# Side-chain swaps in a minibinder against Regulator of ribonuclease activity B domain-containing protein

The target is Regulator of ribonuclease activity B domain-containing protein, from Microbacteriaceae.

Target sequence: MTDEYTRRLASQFAVDRTQIDNRRILGDDLSRLREVEHFASFPTDDDAQAAVRELERLSFRCSTMSTSSSHVMCAVRLDAVDEESARYFVRAVTAIVDAHAGDYDGWGAPVVTARRPLVVVPDSPDEIRWA

Starting binder sequence: NPKERARLIVLFMVERVEKKRRNGEPVPEGYIVMSGNIIKEIEEAREEIRKEMGLSEEEFNRRYPVILASQ

Folding the sequences together gives this model.
Amino acid sequence: MTDEYTRRLASQFAVDRTQIDNRRILGDDLSRLREVEHFASFPTDDDAQAAVRELERLSFRCSTMSTSSSHVMCAVRLDAVDEESARYFVRAVTAIVDAHAGDYDGWGAPVVTARRPLVVVPDSPDEIRWA
Amino acid sequence: NPKERARLIVLFMVERVEKKRRNGEPVPEGYIVMSGNIIKEIEEAREEIRKEMGLSEEEFNRRYPVILASQ
């Protein structure tokens, strides 16, 4: 690992603490599983696809989107977002991204309160019609 | 380059929400995005895409509710 990688990781952890504090203010139940989305950028599509293959071994579902000069990946997995969990998944994703010449752009996830499950049964009355 | 990356990230989020709506799946009421180095570019990209879609700030934020952590 390089000094630059270490500095980027520490910067991401500091920003993540702010997100987690904001989630606490909003009443997010941090230990609940939700779809956590990770974004990273790569110099080439080949680099992105190599990272995708490794992330899929860690149970991420990945997709990519490209312009002529940018290749962005979105990697999604069910995870909790307490500080310990976030440190683990950020470290795991950034290591793979860095190994394939990428830059980690960050992560996002829905807010999950104790009253509303992450895996949402449709609120639509269509499911009720079967009763 | 950061602007291009931020634009693609916002497009991922828009497409994900639109896919859920097309499939009749619930859309989360709140979504928080963290980026260590491109939060400002994400804010700018959301504004650009909002204008391209012809949506007011109120309409866009209702359809794509996102809280950026550095706000």
């Amino acid at each position: 690992m390089t000094d630059e990688y270490t500095r980027r990781l520490a910067s991401q952890f500091a920003v993540d603490r702010t997100q987690i504090d904001n989630r606490r203010i909003l009443g997010d139940d941090l230990s609940r599983l939700r779809e956590v989305e990770h974004f990273a950028s790569f110099p080439t599509d080949d680099d992105a696809q190599a990272a995708v293959r490794e992330l899929e071994r860690l149970s991420f579902r990945c997709s990519t989107m490209s312009t002529s000069s940018s290749h962005v990946m979105c990697a999604v997995r069910l995870d909790a977002v307490d500080e310990e969990s976030a440190r683990y998944f950020v470290r795991a994703v950034t290591a793979i991204v860095d190994a394939h010449a990428g830059d980690y752009d960050g992560w996002g996830a829905p807010v999950v309160t104790a009253r509303r499950p992450l895996v949402v049964v449709p609120d639509s009355p269509d499911e009720i019609r079967w009763a | 380059n950061p602007k291009e990356r931020a634009r693609l990230i916002v497009l991922f989020m828009v497409e994900r929400v639109e896919k859920k709506r097309r499939n009749g799946e619930p859309v989360p009421e709140g979504y928080i995005v963290m980026s260590g180095n491109i939060i400002k570019e994400i804010e700018e990209a959301r504004e650009e895409i909002r204008k391209e879609m012809g949506l007011s700030e109120e309409e866009f934020n209702r359809r794509y509710p996102v809280i950026l952590a550095s706000q």

All structures here are computed, and every effect on binding is judged from those predicted complexes rather than measured.

## 1. I to K at position 9

Does swapping I to K at position 9 of the binder raise or lower predicted affinity relative to the starting design?

Result: It lowers predicted affinity, so I9 stays. In the binder's first helix, I9 rests against target F39 and D105. Lysine still reaches F39 and hydrogen bonds to the D105 backbone, but loses the packing against D105, while binder R5 leaves target V72. A branched hydrophobic side chain seems to suit this spot better, despite the nearby negative charge.

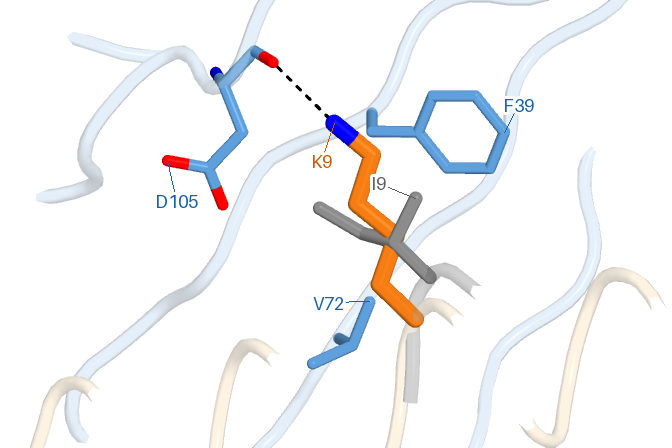
I to K at position 9, with the old side chain in gray, the new one in orange and target F39, V72 and D105 in blue. Here and below, any dashes link polar atoms that lie close in one sampled model; a bond that most other predictions lack is treated as absent in the text.

## 2. I to P at position 32

How does the candidate with I to P at position 32 compare with the best design so far?

Result: It matches closely in predicted affinity, and I32 stays. In the binder's first strand, I32 touches target Q19, R23 and V111, and its backbone bonds to R23 and A109. Proline, which has no backbone NH, only grazes target A109 and P110. The pose shifts and binder V33 takes over the Q19 and R23 contacts, which may offset the loss.

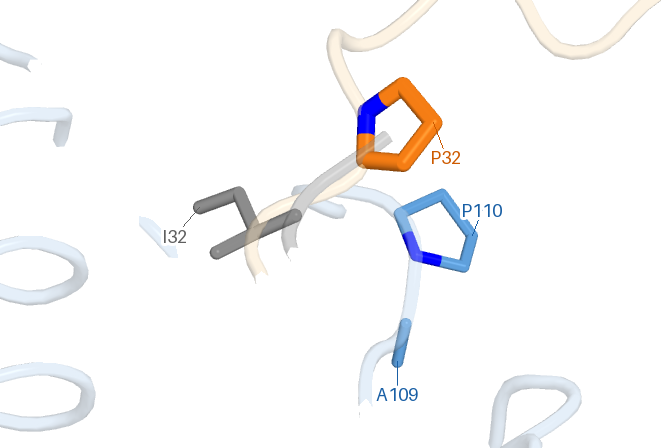
I to P at position 32 beside target A109 and P110, with the old binder laid onto the new pose.

## 3. L to V at position 8

Would you expect L to V at position 8 to loosen the binder's hold?

Result: No, the modelled hold is about the same, and L8 stays. This first-helix leucine lies against target M65, T67, S70 and V72. The shorter valine keeps M65 and V72 in a shifted pose, suggesting that the hydrophobic part of the contact is enough.

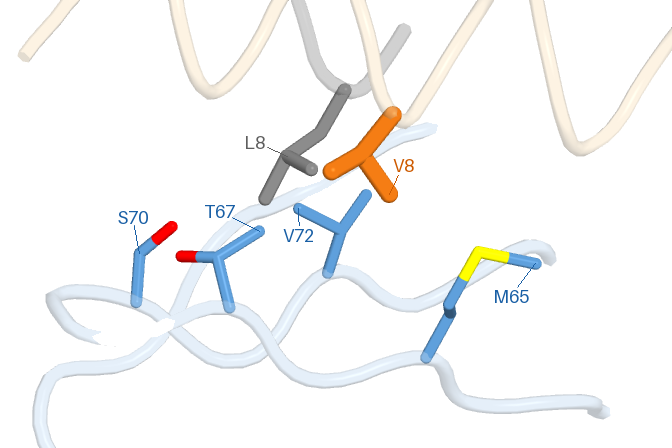
L to V at position 8, with target M65, T67, S70 and V72.

## 4. N to D at position 1

Is affinity predicted to rise or fall with N to D at position 1?

Result: Neither, by the prediction, so N1 stays. At the binder's N-terminus, both residues merely brush target S70, so the added charge probably has little to act on.

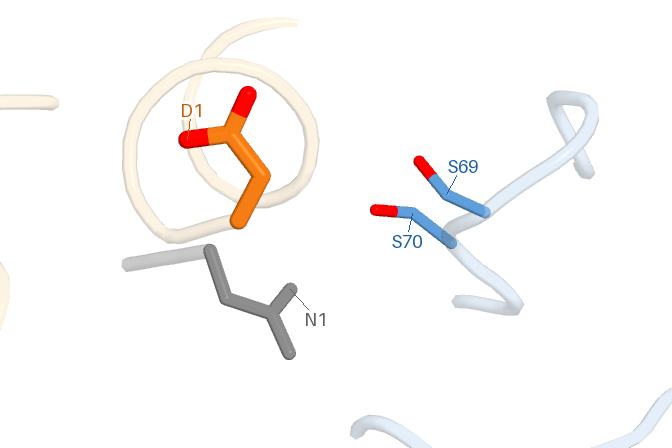
N to D at position 1, near target S69 and S70.

## 5. A to V at position 69

How does A to V at position 69 measure up against the best design so far?

Result: It does better in predicted affinity and is carried forward. In the binder's second strand, A69 touches target Q19 and bonds through its backbone to N22. Valine lacks that bond but covers both T18 and Q19. Its extra nonpolar surface and preference for strands may explain the gain, although binder E4 also settles against target T67 and S70.

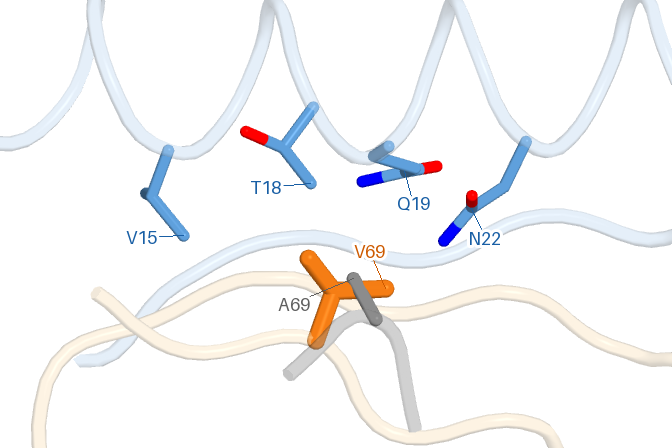
A to V at position 69, with target V15, T18, Q19 and N22.

## 6. R to A at position 16

Would you expect R to A at position 16 to weaken the binder's grip?

Result: No, the modelled grip tightens, and A16 is carried forward. From the first helix, R16 forms salt bridges with target E35 and E37 but also sits near the positive target R61. Alanine gives up the bridges and hardly reaches E37. Elsewhere, binder I32 meets target P110, and binder N37 pairs its backbone with target D105. Relief of repulsion and better strand seating may outweigh the lost bridges.

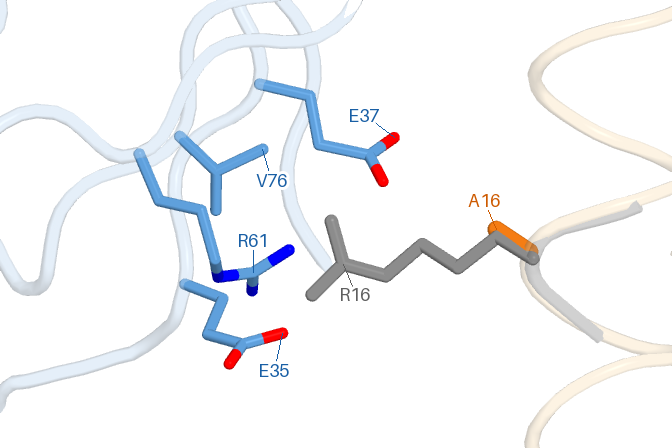
R to A at position 16, with target E35, E37, R61 and V76.

## 7. Y to D at position 31

Does the candidate with Y to D at position 31 gain or lose predicted affinity?

Result: Neither gain nor loss is predicted, and Y31 stays. Either loop residue makes only a backbone hydrogen bond to target V111, which probably explains the tolerance. Binder G30 made that bond in the starting design, so this stretch now sits one residue out of its original alignment.

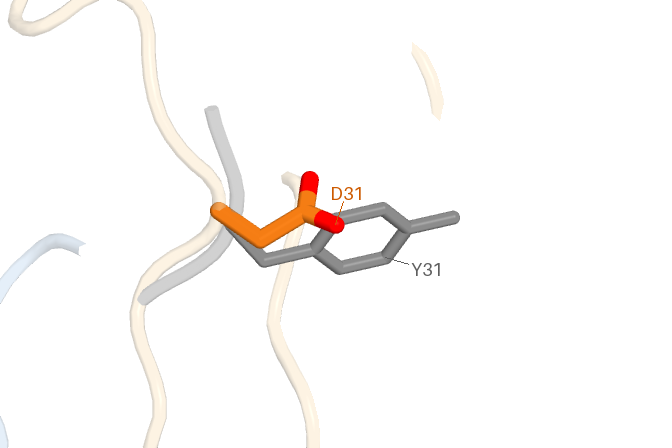
Y to D at position 31, with no target residue close enough to be drawn.

## 8. R to K at position 5

Where does R to K at position 5 stand relative to the best design so far?

Result: It is about level in predicted affinity, so R5 stays. This first-helix arginine hydrogen bonds to target S41, touches V72 and forms salt bridges with D103 and D105. Lysine keeps S41 and the D103 bridge, suggesting that a positive charge here matters more than arginine's particular shape.

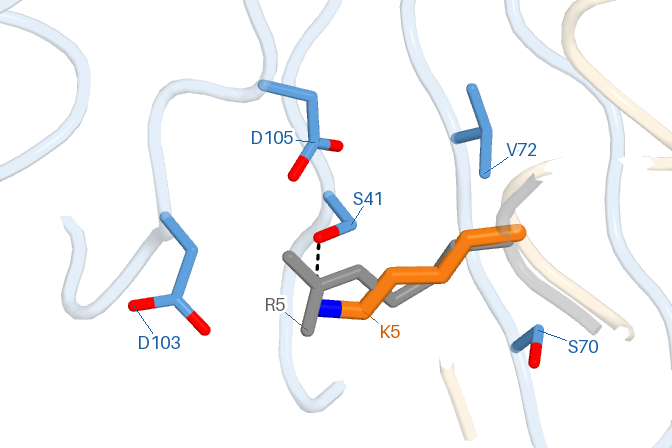
R to K at position 5, with target S41, V72, D103 and D105.

## 9. V to L at position 33

Should V to L at position 33 be expected to loosen the hold?

Result: Yes, the modelled hold loosens, and V33 stays. In the first strand, V33 nestles against target Q19 and R23, with backbone bonds to R23 and A109. Leucine instead meets target F39, W107 and G108, and binder G30 reclaims the bond to target V111. The longer side chain appears to favor a different, poorer strand alignment.

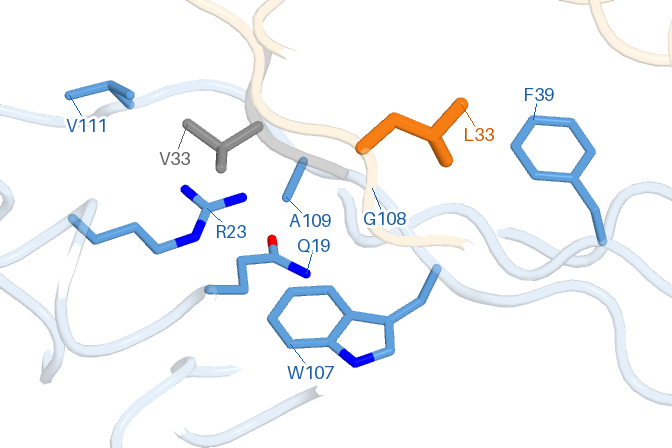
V to L at position 33, with target Q19, R23, F39, W107, G108 and A109.

## 10. R to L at position 5

Does R to L at position 5 add to predicted affinity or take from it?

Result: Predicted affinity falls sharply, so R5 stays. Leucine keeps only target V72, losing the bond to S41 and the bridges to D103 and D105, and the pose shifts. Since lysine is tolerated, the likely requirement is a positive group facing this acidic patch.

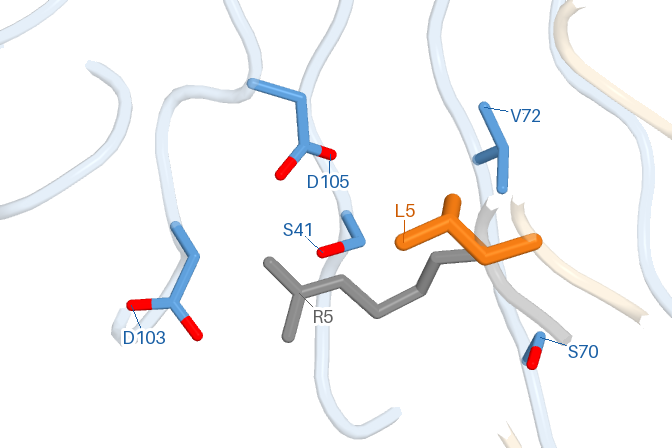
R to L at position 5, with target S41, V72, D103 and D105.

## 11. V to E at position 33

How does V to E at position 33 compare with the best design so far?

Result: It falls short in predicted affinity, and V33 stays. Glutamate loses valine's contacts with target Q19, R23 and A109 and only skims W107 and G108. No salt bridge with R23 appears. A long, charged side chain seems unable to seat the strand as valine does.

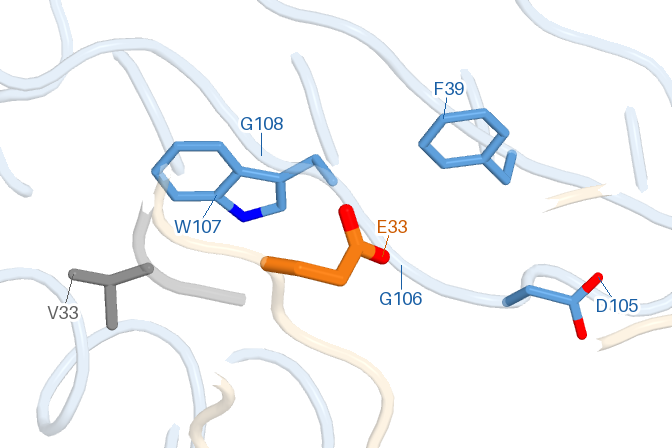
V to E at position 33 near target F39, W107 and G108, with the old binder laid onto the new pose.

## 12. I to L at position 67

Would you expect I to L at position 67 to slacken the hold?

Result: No, the computed hold is essentially unchanged, and I67 stays. In the second strand, isoleucine lightly touches target L26, whereas leucine leans on N22. Trading one modest contact for another appears to matter little.

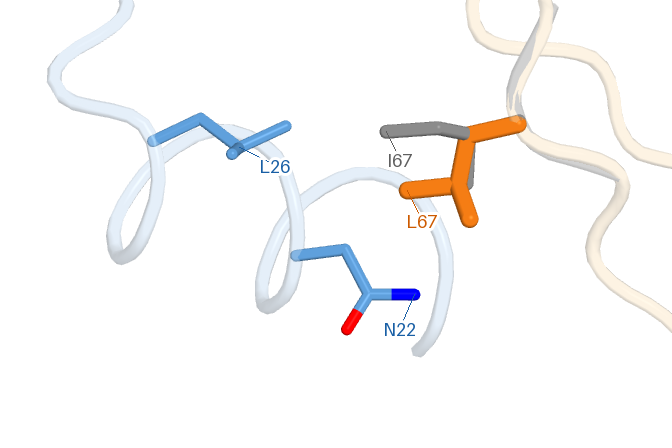
I to L at position 67, with target N22 and L26.

## 13. I to F at position 32

Is a gain or a loss of affinity predicted for I to F at position 32?

Result: A gain is predicted, and F32 is carried forward. Binder I32 now lies against target A109 and P110, while phenylalanine spans E37, G108 and A109. Its flat ring plausibly covers the backbone exposed at the target glycine. New contacts from binder F12, M34 and I67 to target M73, G106 and L26, respectively, may also help.

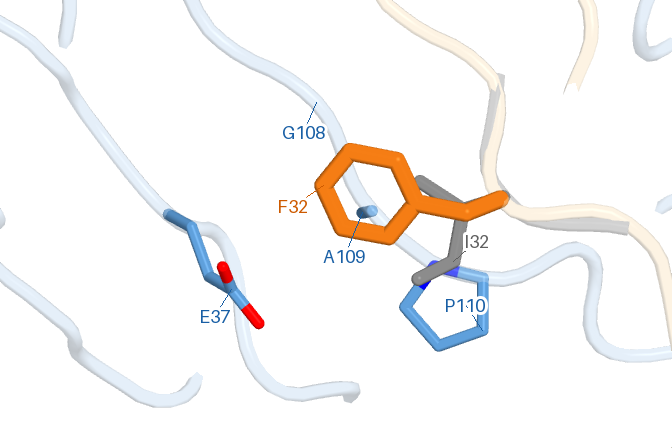
I to F at position 32, with target E37, G108, A109 and P110.

## 14. V to Q at position 33

How does the candidate with V to Q at position 33 fare against the best design so far?

Result: Its predicted affinity is lower, so V33 stays. Glutamine keeps valine's contacts with target Q19, R23 and A109 and adds a hydrogen bond to N22, though binder I67 leaves target L26. These contacts do not clearly explain the loss. Leucine, glutamate and glutamine all lack valine's compact, beta-branched shape, which may be what this strand position needs.

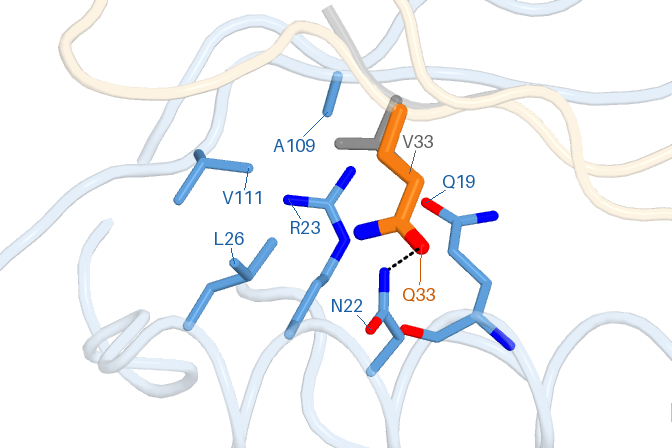
V to Q at position 33, with target Q19, N22, R23, L26 and A109.

## 15. L to K at position 8

Would you expect a looser grip from L to K at position 8?

Result: No, the modelled grip is much the same, and L8 stays. Leucine now touches target M65, S66, T67 and V72. Lysine keeps all but S66 and hydrogen bonds to T67 and S70, while binder E4 loses its bonds to those same residues. The exchange probably evens out.

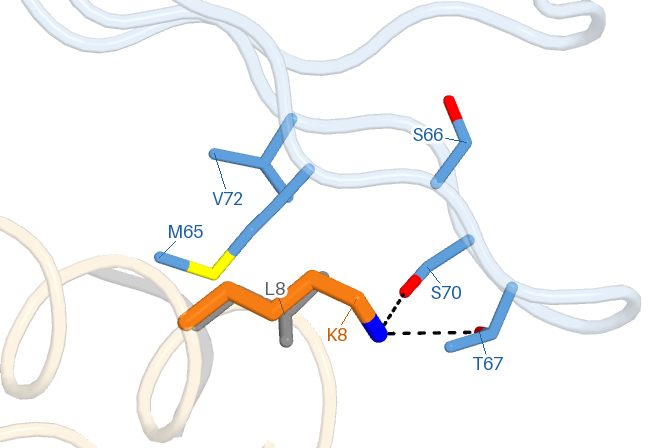
L to K at position 8, with target M65, S66, T67, S70 and V72.

## 16. F to M at position 32

Does F to M at position 32 raise or lower predicted affinity?

Result: It lowers predicted affinity, so F32 stays. Methionine gives up target E37 and G108 and lies on A109 and P110, as isoleucine did. Binder M34 also loses target G106. This supports the idea that the ring's shape offers something beyond hydrophobicity.

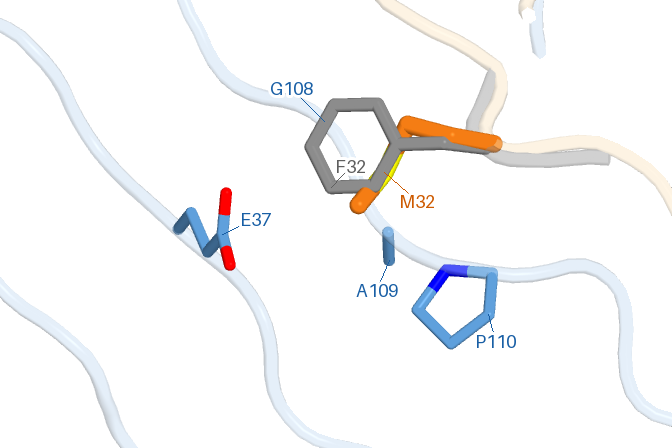
F to M at position 32, with target E37, G108, A109 and P110.

## 17. M to W at position 34

How does M to W at position 34 rank beside the best design so far?

Result: It falls short in predicted affinity, and M34 stays. This first-strand methionine fits against target F39, G106, W107 and G108. Tryptophan keeps these and adds D105, but binder I38 loses target D105 and binder I67 loses target L26. The bulky ring may gain its contact at the expense of the surrounding fit.

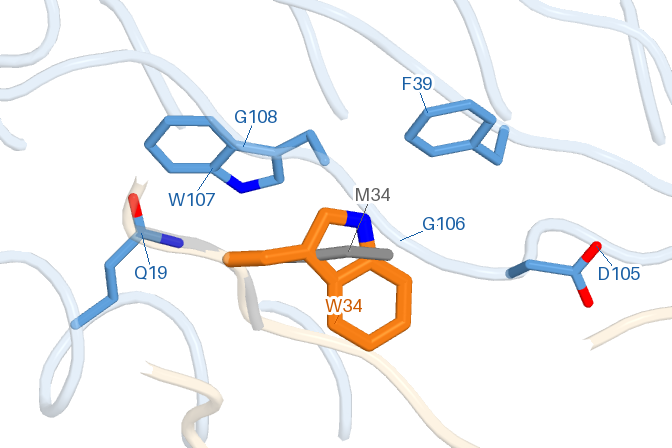
M to W at position 34, with target F39, D105, G106, W107 and G108.

## 18. G to Y at position 36

Would you expect G to Y at position 36 to loosen the binder's hold?

Result: Yes, the modelled hold loosens greatly, so G36 stays. In the first strand, glycine makes only glancing contact with target Q12, V15, D105 and G106. Tyrosine presses on F39, D105, G106 and W107, while binder M34 loses target F39 and G106, and binder R5 loses target V72. The ring probably displaces side chains that already fit well.

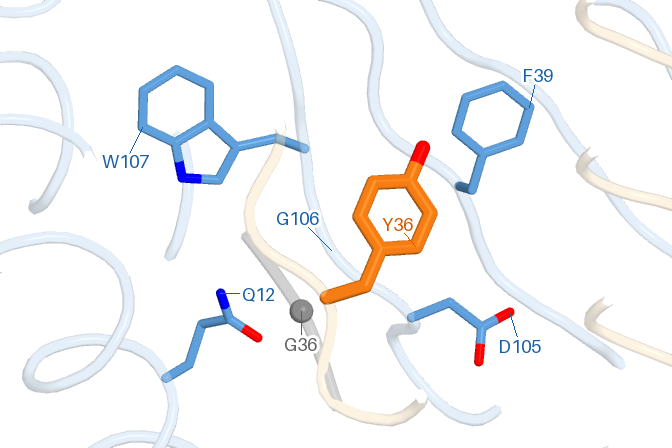
G to Y at position 36, with target Q12, F39, D105, G106 and W107.

## The best design and what the target wants

The best design overall is candidate 13, which combines A to V at position 69, R to A at position 16 and I to F at position 32. It is predicted to bind far better than the starting design, and its interface is modelled with confidence.

Final binder sequence: NPKERARLIVLFMVEAVEKKRRNGEPVPEGYFVMSGNIIKEIEEAREEIRKEMGLSEEEFNRRYPVILVSQ

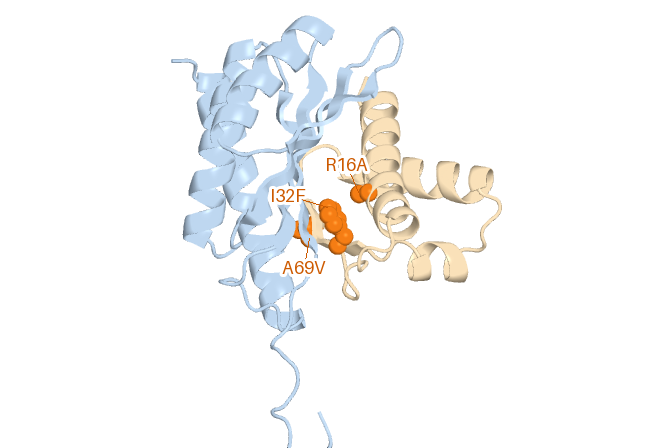
The whole final complex, with the target in pale blue, the binder in pale orange and the side chains that differ from the start as orange spheres.

The predictions favor a binder segment whose backbone pairs with target D105, W107, A109 and V111. Along it, they prefer an aromatic ring at position 32 over target G108, a compact valine at 33 against target Q19 and R23, a flexible methionine at 34 beside target F39, and glycine over a large ring at 36.

On the binder's first helix, they favor a positive charge at position 5 facing target D103 and D105, a hydrophobic residue at 9, and alanine over arginine at 16, near target R61. Binder F12 makes broad contact around target F39, M65 and V72, though no swap tests it. In the second strand, valine is preferred to alanine at 69, against target T18 and Q19.

Binder positions 1, 8, 31 and 67 tolerate the swaps tried. The predictions argue against lysine at 9, longer side chains at 33 and extra bulk at 34, and most strongly against removing the charge at 5 or crowding position 36.